Biochemist: The target is a bacterial DUF1904 domain-containing protein: MPFIRFKGFESDFLHGISPVISEEFARLAEVAPEKVKLESLQVEAITNSPLSVEIYMFARDQEKHDAIASMIHHILAERGFPHTHIFFVLLSPSLYYKEGLPLQSISSSSGR

The starting design is a 66-residue minibinder: NPTPTDLISAIYEVRFARRLVRKAKAGGVNKRRAFKILRRLRKLFRKLGVDSSDIEALIAELEAAD

Co-folded model of the target and the binder:
């Protein structure tokens, strides 16, 4: 499920970091690597808009969120982007749909 | 020693670095920021054991244009 949206970065830069981001994110979030989706968003900064990373995922404990954010920060800082803002957008499995069906039914799978 | 992942990443990071230098020479990005990014990439390539000669050449190119 996770989507990681990099806002304001150059495409080649993101291609360069995508293997290491995907591998480390999958390990830390305990998801299959092929489920980690990296996306580039081109943005026009109107005011003081820093580079940013939006992380769409199902909730984990705070320790895992901290580890994921720290990993992304370190990779970016090593490459000259230490001031990137990183934040999570936490989703509910009951509100995440594939082929018209939620990943997690609010009612039991037995019909209740 | 660099992993296969490090080598693939380096190919793309060199492409990014070439575009960064092109933009910096044309006035499209701040040259001081471009140098900082290039020096960080050079340090990272050396740490990983990846050939840094392309990054070093780009730093020299930007220095000559400065």
């Amino acid at each position: 499920m996770p989507f990681i949206r990099f806002k304001g970065f150059e495409s080649d830069f993101l291609h360069g970091i995508s293997p290491v981001i995907s591998e480390e994110f999958a390990r830390l979030a305990e998801v299959a690597p092929e489920k980690v989706k990296l996306e580039s968003l081109q943005v026009e900064a109107i005011t003081n808009s820093p580079l940013s990373v939006e992380i769409y995922m199902f909730a984990r404990d705070q320790e895992k969120h901290d580890a994921i954010a720290s990993m992304i920060h370190h990779i970016l800082a090593e490459r000259g982007f230490p001031h990137t803002h990183i934040f999570f957008v936490l989703l509910s499995p009951s509100l995440y749909y594939k082929e018209g069906l939620p990943l997690q039914s609010i009612s039991s799978s037995s019909g209740r | 020693n660099p992993t296969p992942t490090d080598l693939i990443s380096a190919i793309y990071e060199v492409r990014f670095a070439r575009r960064l230098v092109r933009k910096a020479k044309a006035g499209g990005v701040n040259k001081r920021r471009a140098f900082k990014i290039l020096r960080r990439l050079r340090k990272l390539f050396r740490k990983l054991g990846v050939d840094s000669s392309d990054i070093e050449a780009l730093i020299a190119e930007l220095e000559a244009a400065d």

How does it sit?

Structural biologist: Every structure and binding outcome here comes from computation, not experiment. Along the binder's first helix, Thr5 meets target Pro19 and Glu23, Ser9 hydrogen-bonds to the backbone of target Gly16, Tyr12 lies against target His15 and Gly16, and Phe16 covers target Asp12 and Phe13. Binder Glu13, Arg19 and Lys23 form salt bridges with target Arg79, Asp12 and Glu10, respectively. From the second helix, Arg40, Leu44 and Lys47 reach the target's Glu78 to Gly80 stretch.

Biochemist: Imagine mutating the binder's Arg19 to Glu, Arg40 to Lys and Asp66 to Ser. How would affinity compare?

Structural biologist: Predicted affinity is much higher. Position 19 loses its salt bridge to target Asp12, Lys40 keeps arginine's contacts with target Glu78, Arg79 and Gly80, and position 66 stays off the interface. Binder Thr5 also loses its hydrogen bond to target Glu23. These contacts don't explain the gain, and no single mutation can take credit. This design becomes the parent, the best so far, on which further mutations are made.

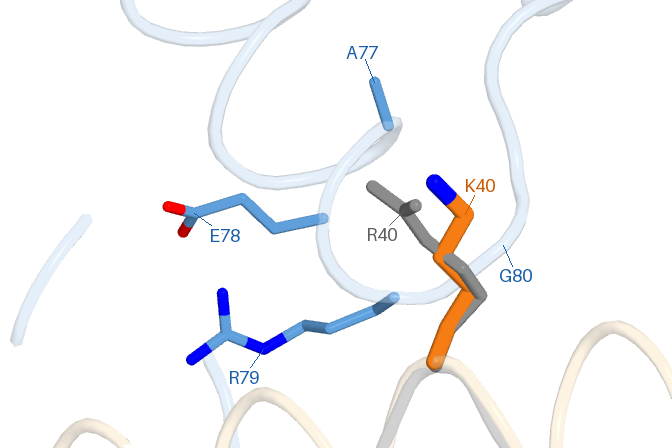
Arg40 to Lys, with the old side chain gray, the new one orange, and target Ala77, Glu78, Arg79 and Gly80 blue. The close-ups each come from a single predicted structure, whose polar contacts are dashed; only those that persist from model to model count as bonds in the text.

Biochemist: What is your best estimate for Gly28 to Arg: does it strengthen, weaken or preserve binding?

Structural biologist: It weakens it greatly, by this prediction, leaving no reliable binding pose. Gly28 sits in a binder loop without steady target contact. Glycine allows backbone angles that other residues resist, so the loop may need it.

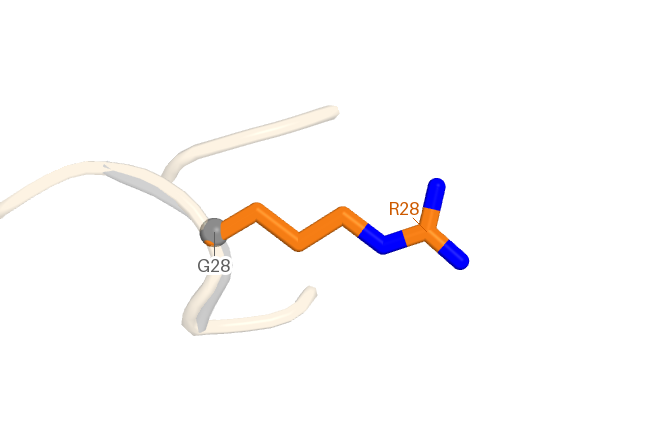
Gly28 to Arg, overlaid on the parent's pose, with no target residue near enough to draw.

Biochemist: Does binding survive Tyr12 to Arg intact?

Structural biologist: No, it is predicted to weaken sharply, and the binder's placement becomes uncertain. Tyrosine lays a flat ring against target His15 and Gly16, which a flexible, charged arginine probably cannot imitate.

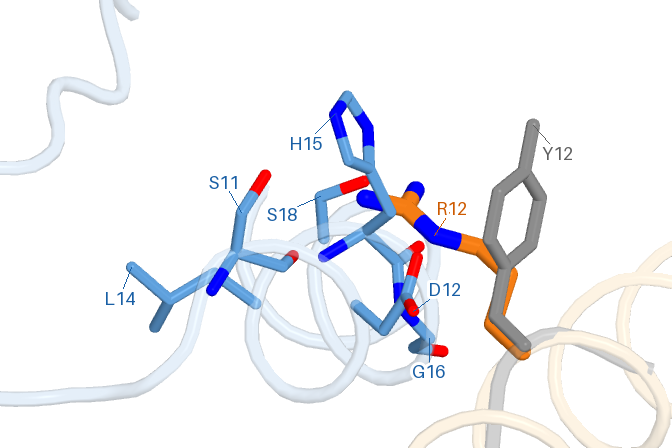
Tyr12 to Arg, overlaid on the parent's pose near target Asp12, His15 and Gly16.

Biochemist: Weaker or stronger: the binder with Arg33 to Tyr?

Structural biologist: Much weaker, as modelled, with no dependable pose. Arg33, on the second helix, only grazes target Leu51 and Phe81, so its contacts hardly account for a loss this large.

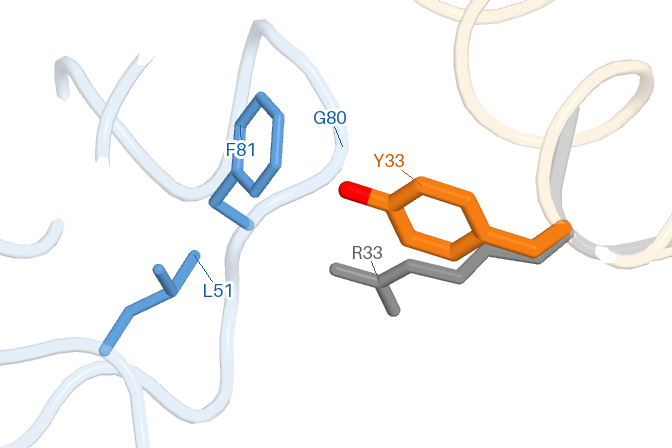
Arg33 to Tyr, overlaid on the parent's pose near target Leu51, Gly80 and Phe81.

Biochemist: A colleague asks whether Ser9 to Leu binds more poorly than the parent, or at least as well. Your opinion?

Structural biologist: Far more poorly, the prediction says, and its position is unresolved. Serine nestles against target Gly16 and hydrogen-bonds to its backbone. Leucine cannot make that bond and may be too bulky for so close an approach.

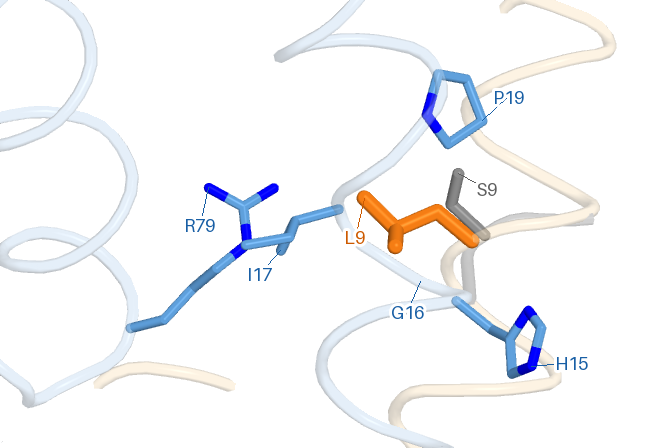
Ser9 to Leu, overlaid on the parent's pose near target Gly16, Ile17 and Pro19.

Biochemist: Suppose a design combines Lys23 to Ile, Lys40 to Tyr and Leu44 to Ala. How does its affinity compare?

Structural biologist: Computed affinity is far lower, with no trustworthy pose. In the parent, Lys23 pairs with target Glu10, Lys40 lies along target Glu78 to Gly80, and Leu44 rests on target Arg79. Lost charge, added bulk or reduced packing could each contribute.

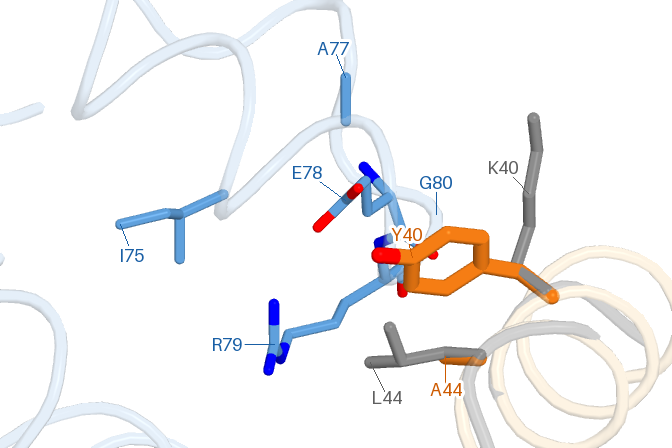
Lys40 to Tyr and Leu44 to Ala, overlaid on the parent's pose near target Glu78, Arg79 and Gly80.

Biochemist: Would you estimate that Ser9 to Thr strengthens, weakens or preserves binding?

Structural biologist: It weakens predicted binding severely, and no clear pose emerges. Threonine keeps a hydroxyl, so that alone seems insufficient. Its extra methyl may crowd target Gly16, and branching beside the backbone suits helices poorly.

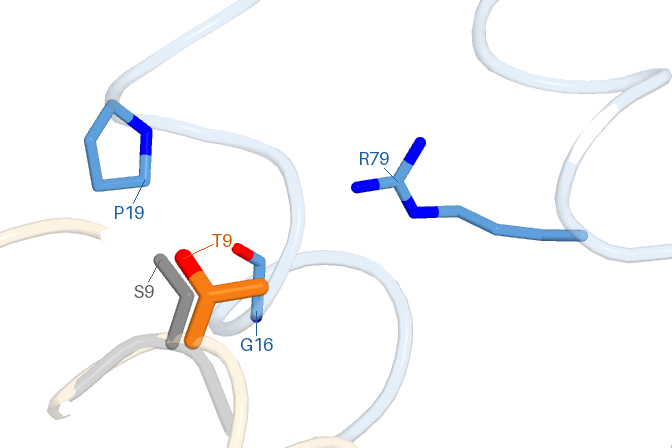
Ser9 to Thr, overlaid on the parent's pose near target Gly16, Pro19 and Arg79.

Biochemist: Does binding come through Glu13 to Asp intact?

Structural biologist: No, modelled binding falls steeply, leaving the pose in doubt. Binder Glu13 forms a salt bridge with target Arg79. Aspartate keeps the charge but is one carbon shorter, suggesting that reach matters.

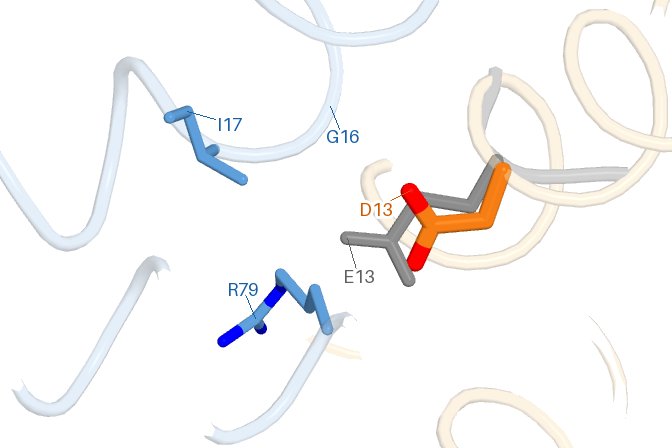
Glu13 to Asp, overlaid on the parent's pose near target Gly16, Ile17 and Arg79.

Biochemist: Weaker or stronger with Thr5 to Ile?

Structural biologist: Much weaker in the prediction, without a settled pose. Thr5, early in the first helix, touches target Pro19. Isoleucine replaces its hydroxyl with a larger, greasy group, which may fit this edge of the interface badly.

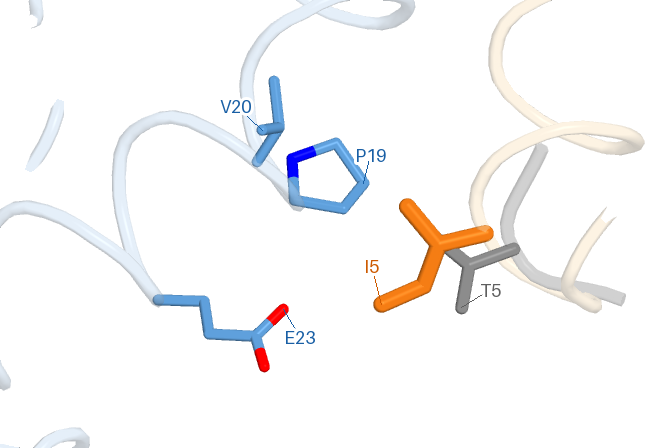
Thr5 to Ile, overlaid on the parent's pose near target Pro19, Val20 and Glu23.

Biochemist: Picture a design differing from the parent only by Glu19 to Lys. How does affinity compare?

Structural biologist: Predicted affinity is higher, making this the new parent. Glutamate has no steady partner, whereas Lys19 forms salt bridges with target Glu10 and Asp12. Binder Lys23 gives up its own bridge to Glu10, but replacing a negative charge with a positive one beside this acidic patch apparently outweighs that.

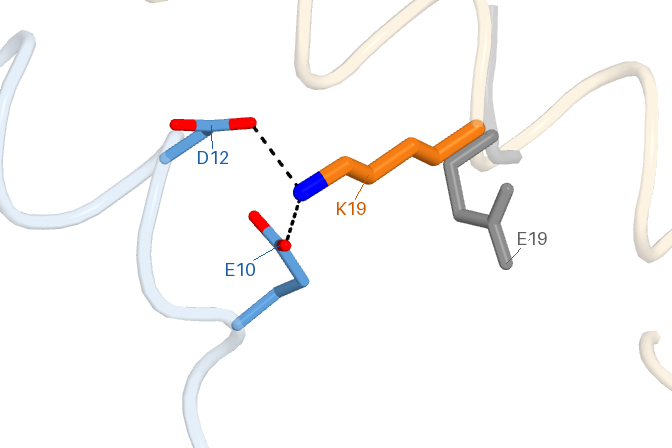
Glu19 to Lys, with target Glu10 and Asp12.

Biochemist: Do Asn30 to Asp and Leu41 to Phe together strengthen, weaken or preserve binding?

Structural biologist: They strengthen it, by this prediction, and both pass into the parent. Leu41, on the second helix, touches target Arg79; phenylalanine keeps that contact and also reaches target Phe13. Loop position 30 has no steady target contact either way. Added aromatic packing is a plausible cause, though neither mutation is tested alone.

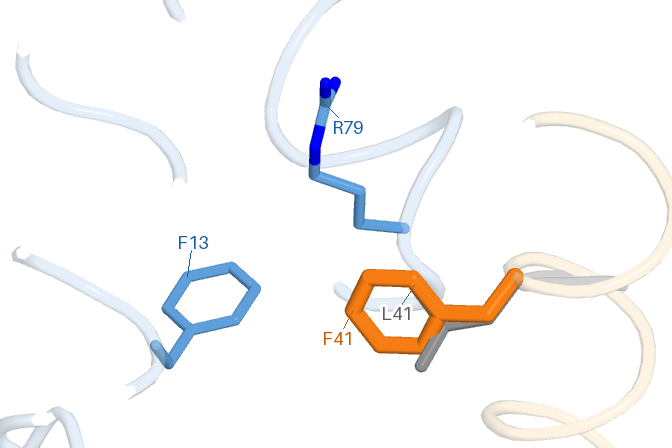
Leu41 to Phe, with target Phe13 and Arg79.

Biochemist: Does binding survive Ser9 to Gln with Ile37 to Asp?

Structural biologist: No, it is expected to weaken greatly, and the binder cannot be placed reliably. Glutamine may be too long beside target Gly16, while aspartate puts a charge where isoleucine makes hydrophobic contact with target Phe81. Either could be responsible.

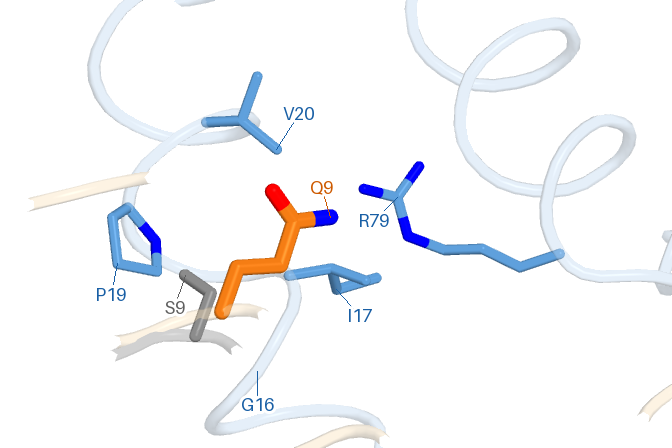
Ser9 to Gln, overlaid on the parent's pose near target Gly16, Ile17 and Pro19.

Biochemist: Weaker or stronger: Tyr12 to Asn?

Structural biologist: Far weaker, as computed. Asparagine still touches target His15 and Gly16, but the interface shifts. Binder Ser9 loses its packing against target Gly16, Phe16 leaves target Phe81, and Lys19 loses its bridge to target Glu10. New contacts, including binder Thr5 with target Val20, apparently don't compensate.

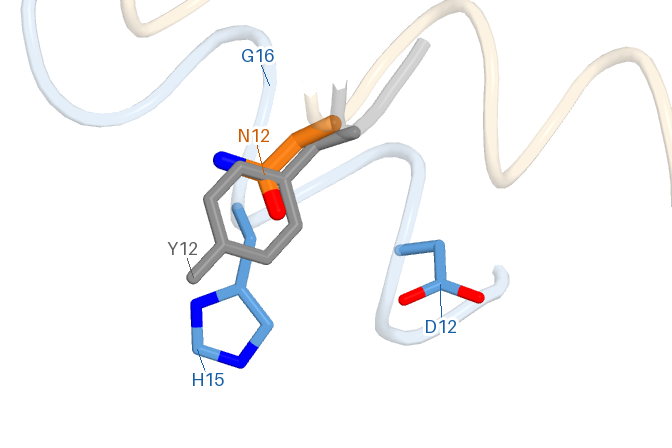
Tyr12 to Asn, with target Asp12, His15 and Gly16.

Biochemist: My colleague wonders whether combining Ser9 to Asn, Tyr12 to Leu and Lys40 to Thr gives poorer or better binding. Your view?

Structural biologist: Much poorer predicted binding, with no convincing pose. The design replaces the serine bonded to target Gly16, the ring against target His15 and the long side chain beside target Glu78 to Gly80. Their effects can't be separated here.

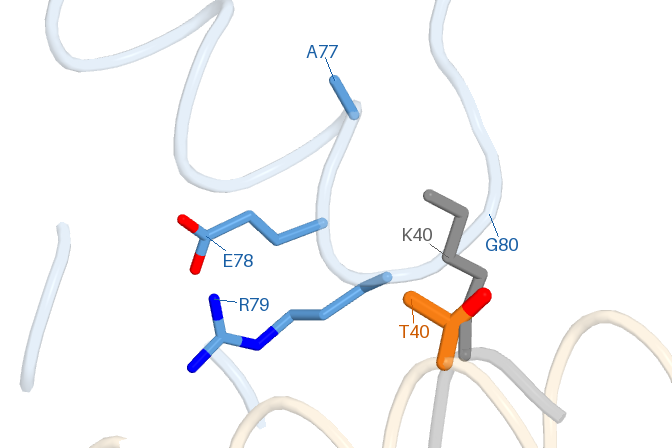
Lys40 to Thr, with target Ala77, Glu78, Arg79 and Gly80.

Biochemist: Imagine only Glu13 to Arg. Where does affinity land?

Structural biologist: Far below the parent's, as modelled, and the pose is uncertain. Target Arg79 loses its acidic partner and would face another positive charge. Together with the aspartate design, this suggests that both charge and length matter.

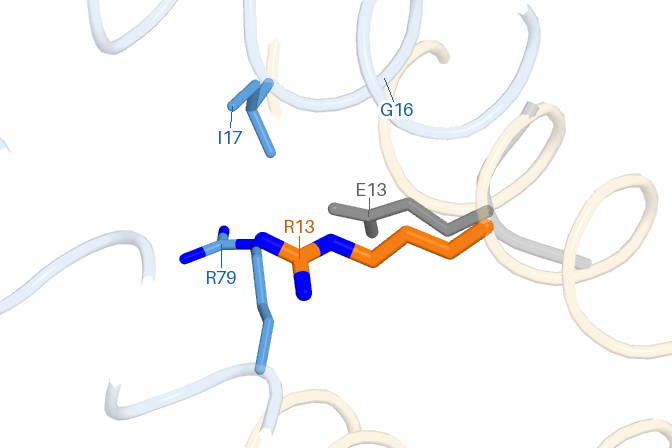
Glu13 to Arg, overlaid on the parent's pose near target Gly16, Ile17 and Arg79.

Biochemist: Your estimate for Ile11 to Arg with Phe16 to Tyr: is binding strengthened, weakened or preserved?

Structural biologist: Weakened, by this prediction. Binder position 11 has no steady target contact before or after. Tyr16 retains contact with target Glu10, Asp12 and Phe13 but loses Phe81. The added hydroxyl may suit that hydrophobic spot poorly, though Arg11 could contribute too.

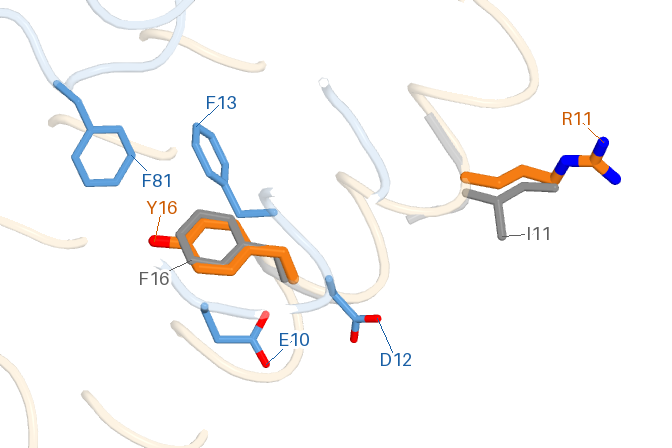
Phe16 to Tyr and Ile11 to Arg, with target Glu10, Asp12, Phe13 and Phe81.

Biochemist: Does binding stay intact with Lys19 to His?

Structural biologist: No, predicted binding drops a long way. The salt bridges to target Glu10 and Asp12 give way to a faint touch on Glu10, probably because histidine is shorter and mostly uncharged. Binder Lys23 regains its bridge to Glu10 without rescuing the design.

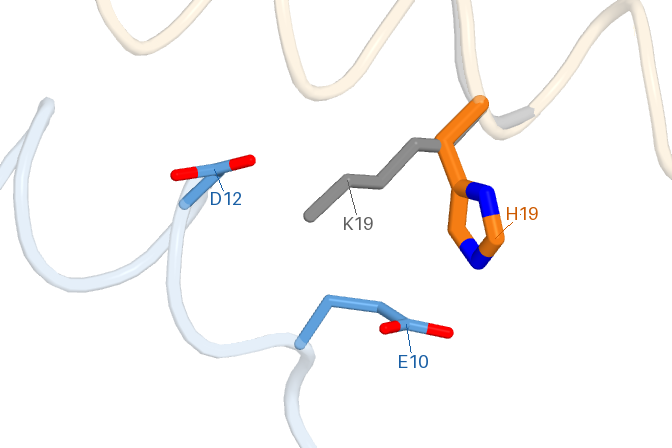
Lys19 to His, with target Glu10 and Asp12.

Biochemist: Weaker or stronger: the design with Tyr12 to Gln?

Structural biologist: Much weaker, as predicted. Glutamine keeps contact with target His15 and Gly16, and binder Thr5 gains target Val20 and Glu23. However, binder Ser9, Arg15 and Phe16 lose their packing against target Gly16, Asp12 and Phe81, respectively. As with asparagine, the shift suggests that the tyrosine ring helps seat the whole helix.

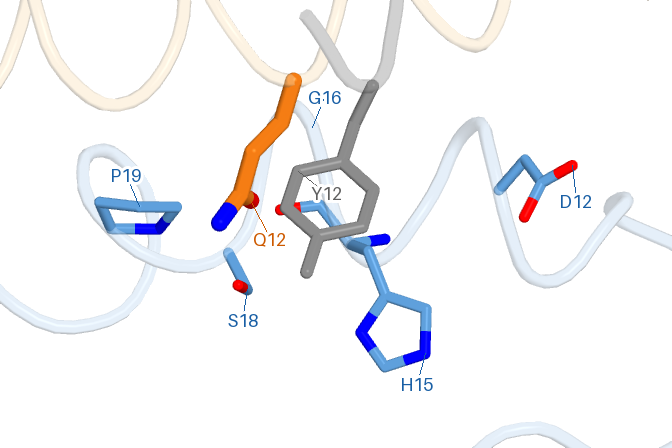
Tyr12 to Gln, with target Asp12, His15, Gly16, Ser18 and Pro19.

Biochemist: Which design ranks best overall?

Structural biologist: The one differing from the start by Arg19 to Lys, Asn30 to Asp, Arg40 to Lys, Leu41 to Phe and Asp66 to Ser. It is predicted to bind far better than the start, with a confidently modelled interface. Its sequence is: NPTPTDLISAIYEVRFARKLVRKAKAGGVDKRRAFKILRKFRKLFRKLGVDSSDIEALIAELEAAS

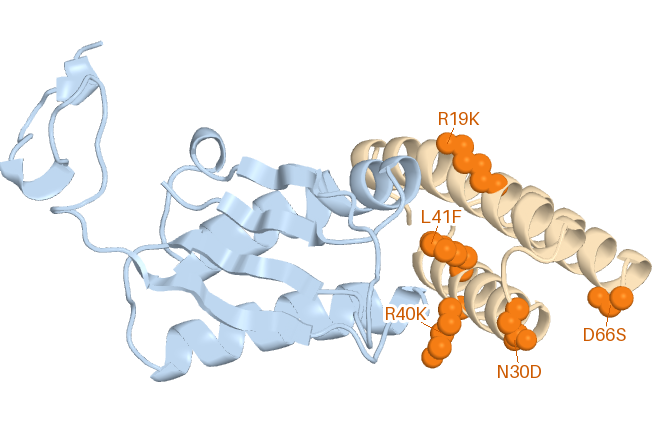
The whole final complex, with the target pale blue, the binder pale orange and side chains that differ from the start as orange spheres.

Biochemist: So what does this target want from a binder?

Structural biologist: On the first helix, the predictions favor Thr5 against target Pro19, a small Ser9 bonded to the backbone of target Gly16, and the Tyr12 ring over target His15 and Gly16. They also favor long, complementary charges: Glu13 for target Arg79, and Lys19 for target Glu10 and Asp12. On the second helix, they prefer keeping Arg33, which in the best design hydrogen-bonds to the backbone of target Gly80.

Less directly, since the evidence comes from combined mutations, they support hydrophobic binder residues Phe16, Ile37, Phe41 and Leu44 around target Phe13, Phe81 and Arg79, with Lys40 alongside. Binder Lys47 pairs with target Glu78 but is never varied.

They argue against enlarging binder position 9, removing the ring at 12, shortening or reversing the charge at 13, and dropping the positive charge at 19. They also favor leaving the binder's loop Gly28 alone, even though it lies off the interface.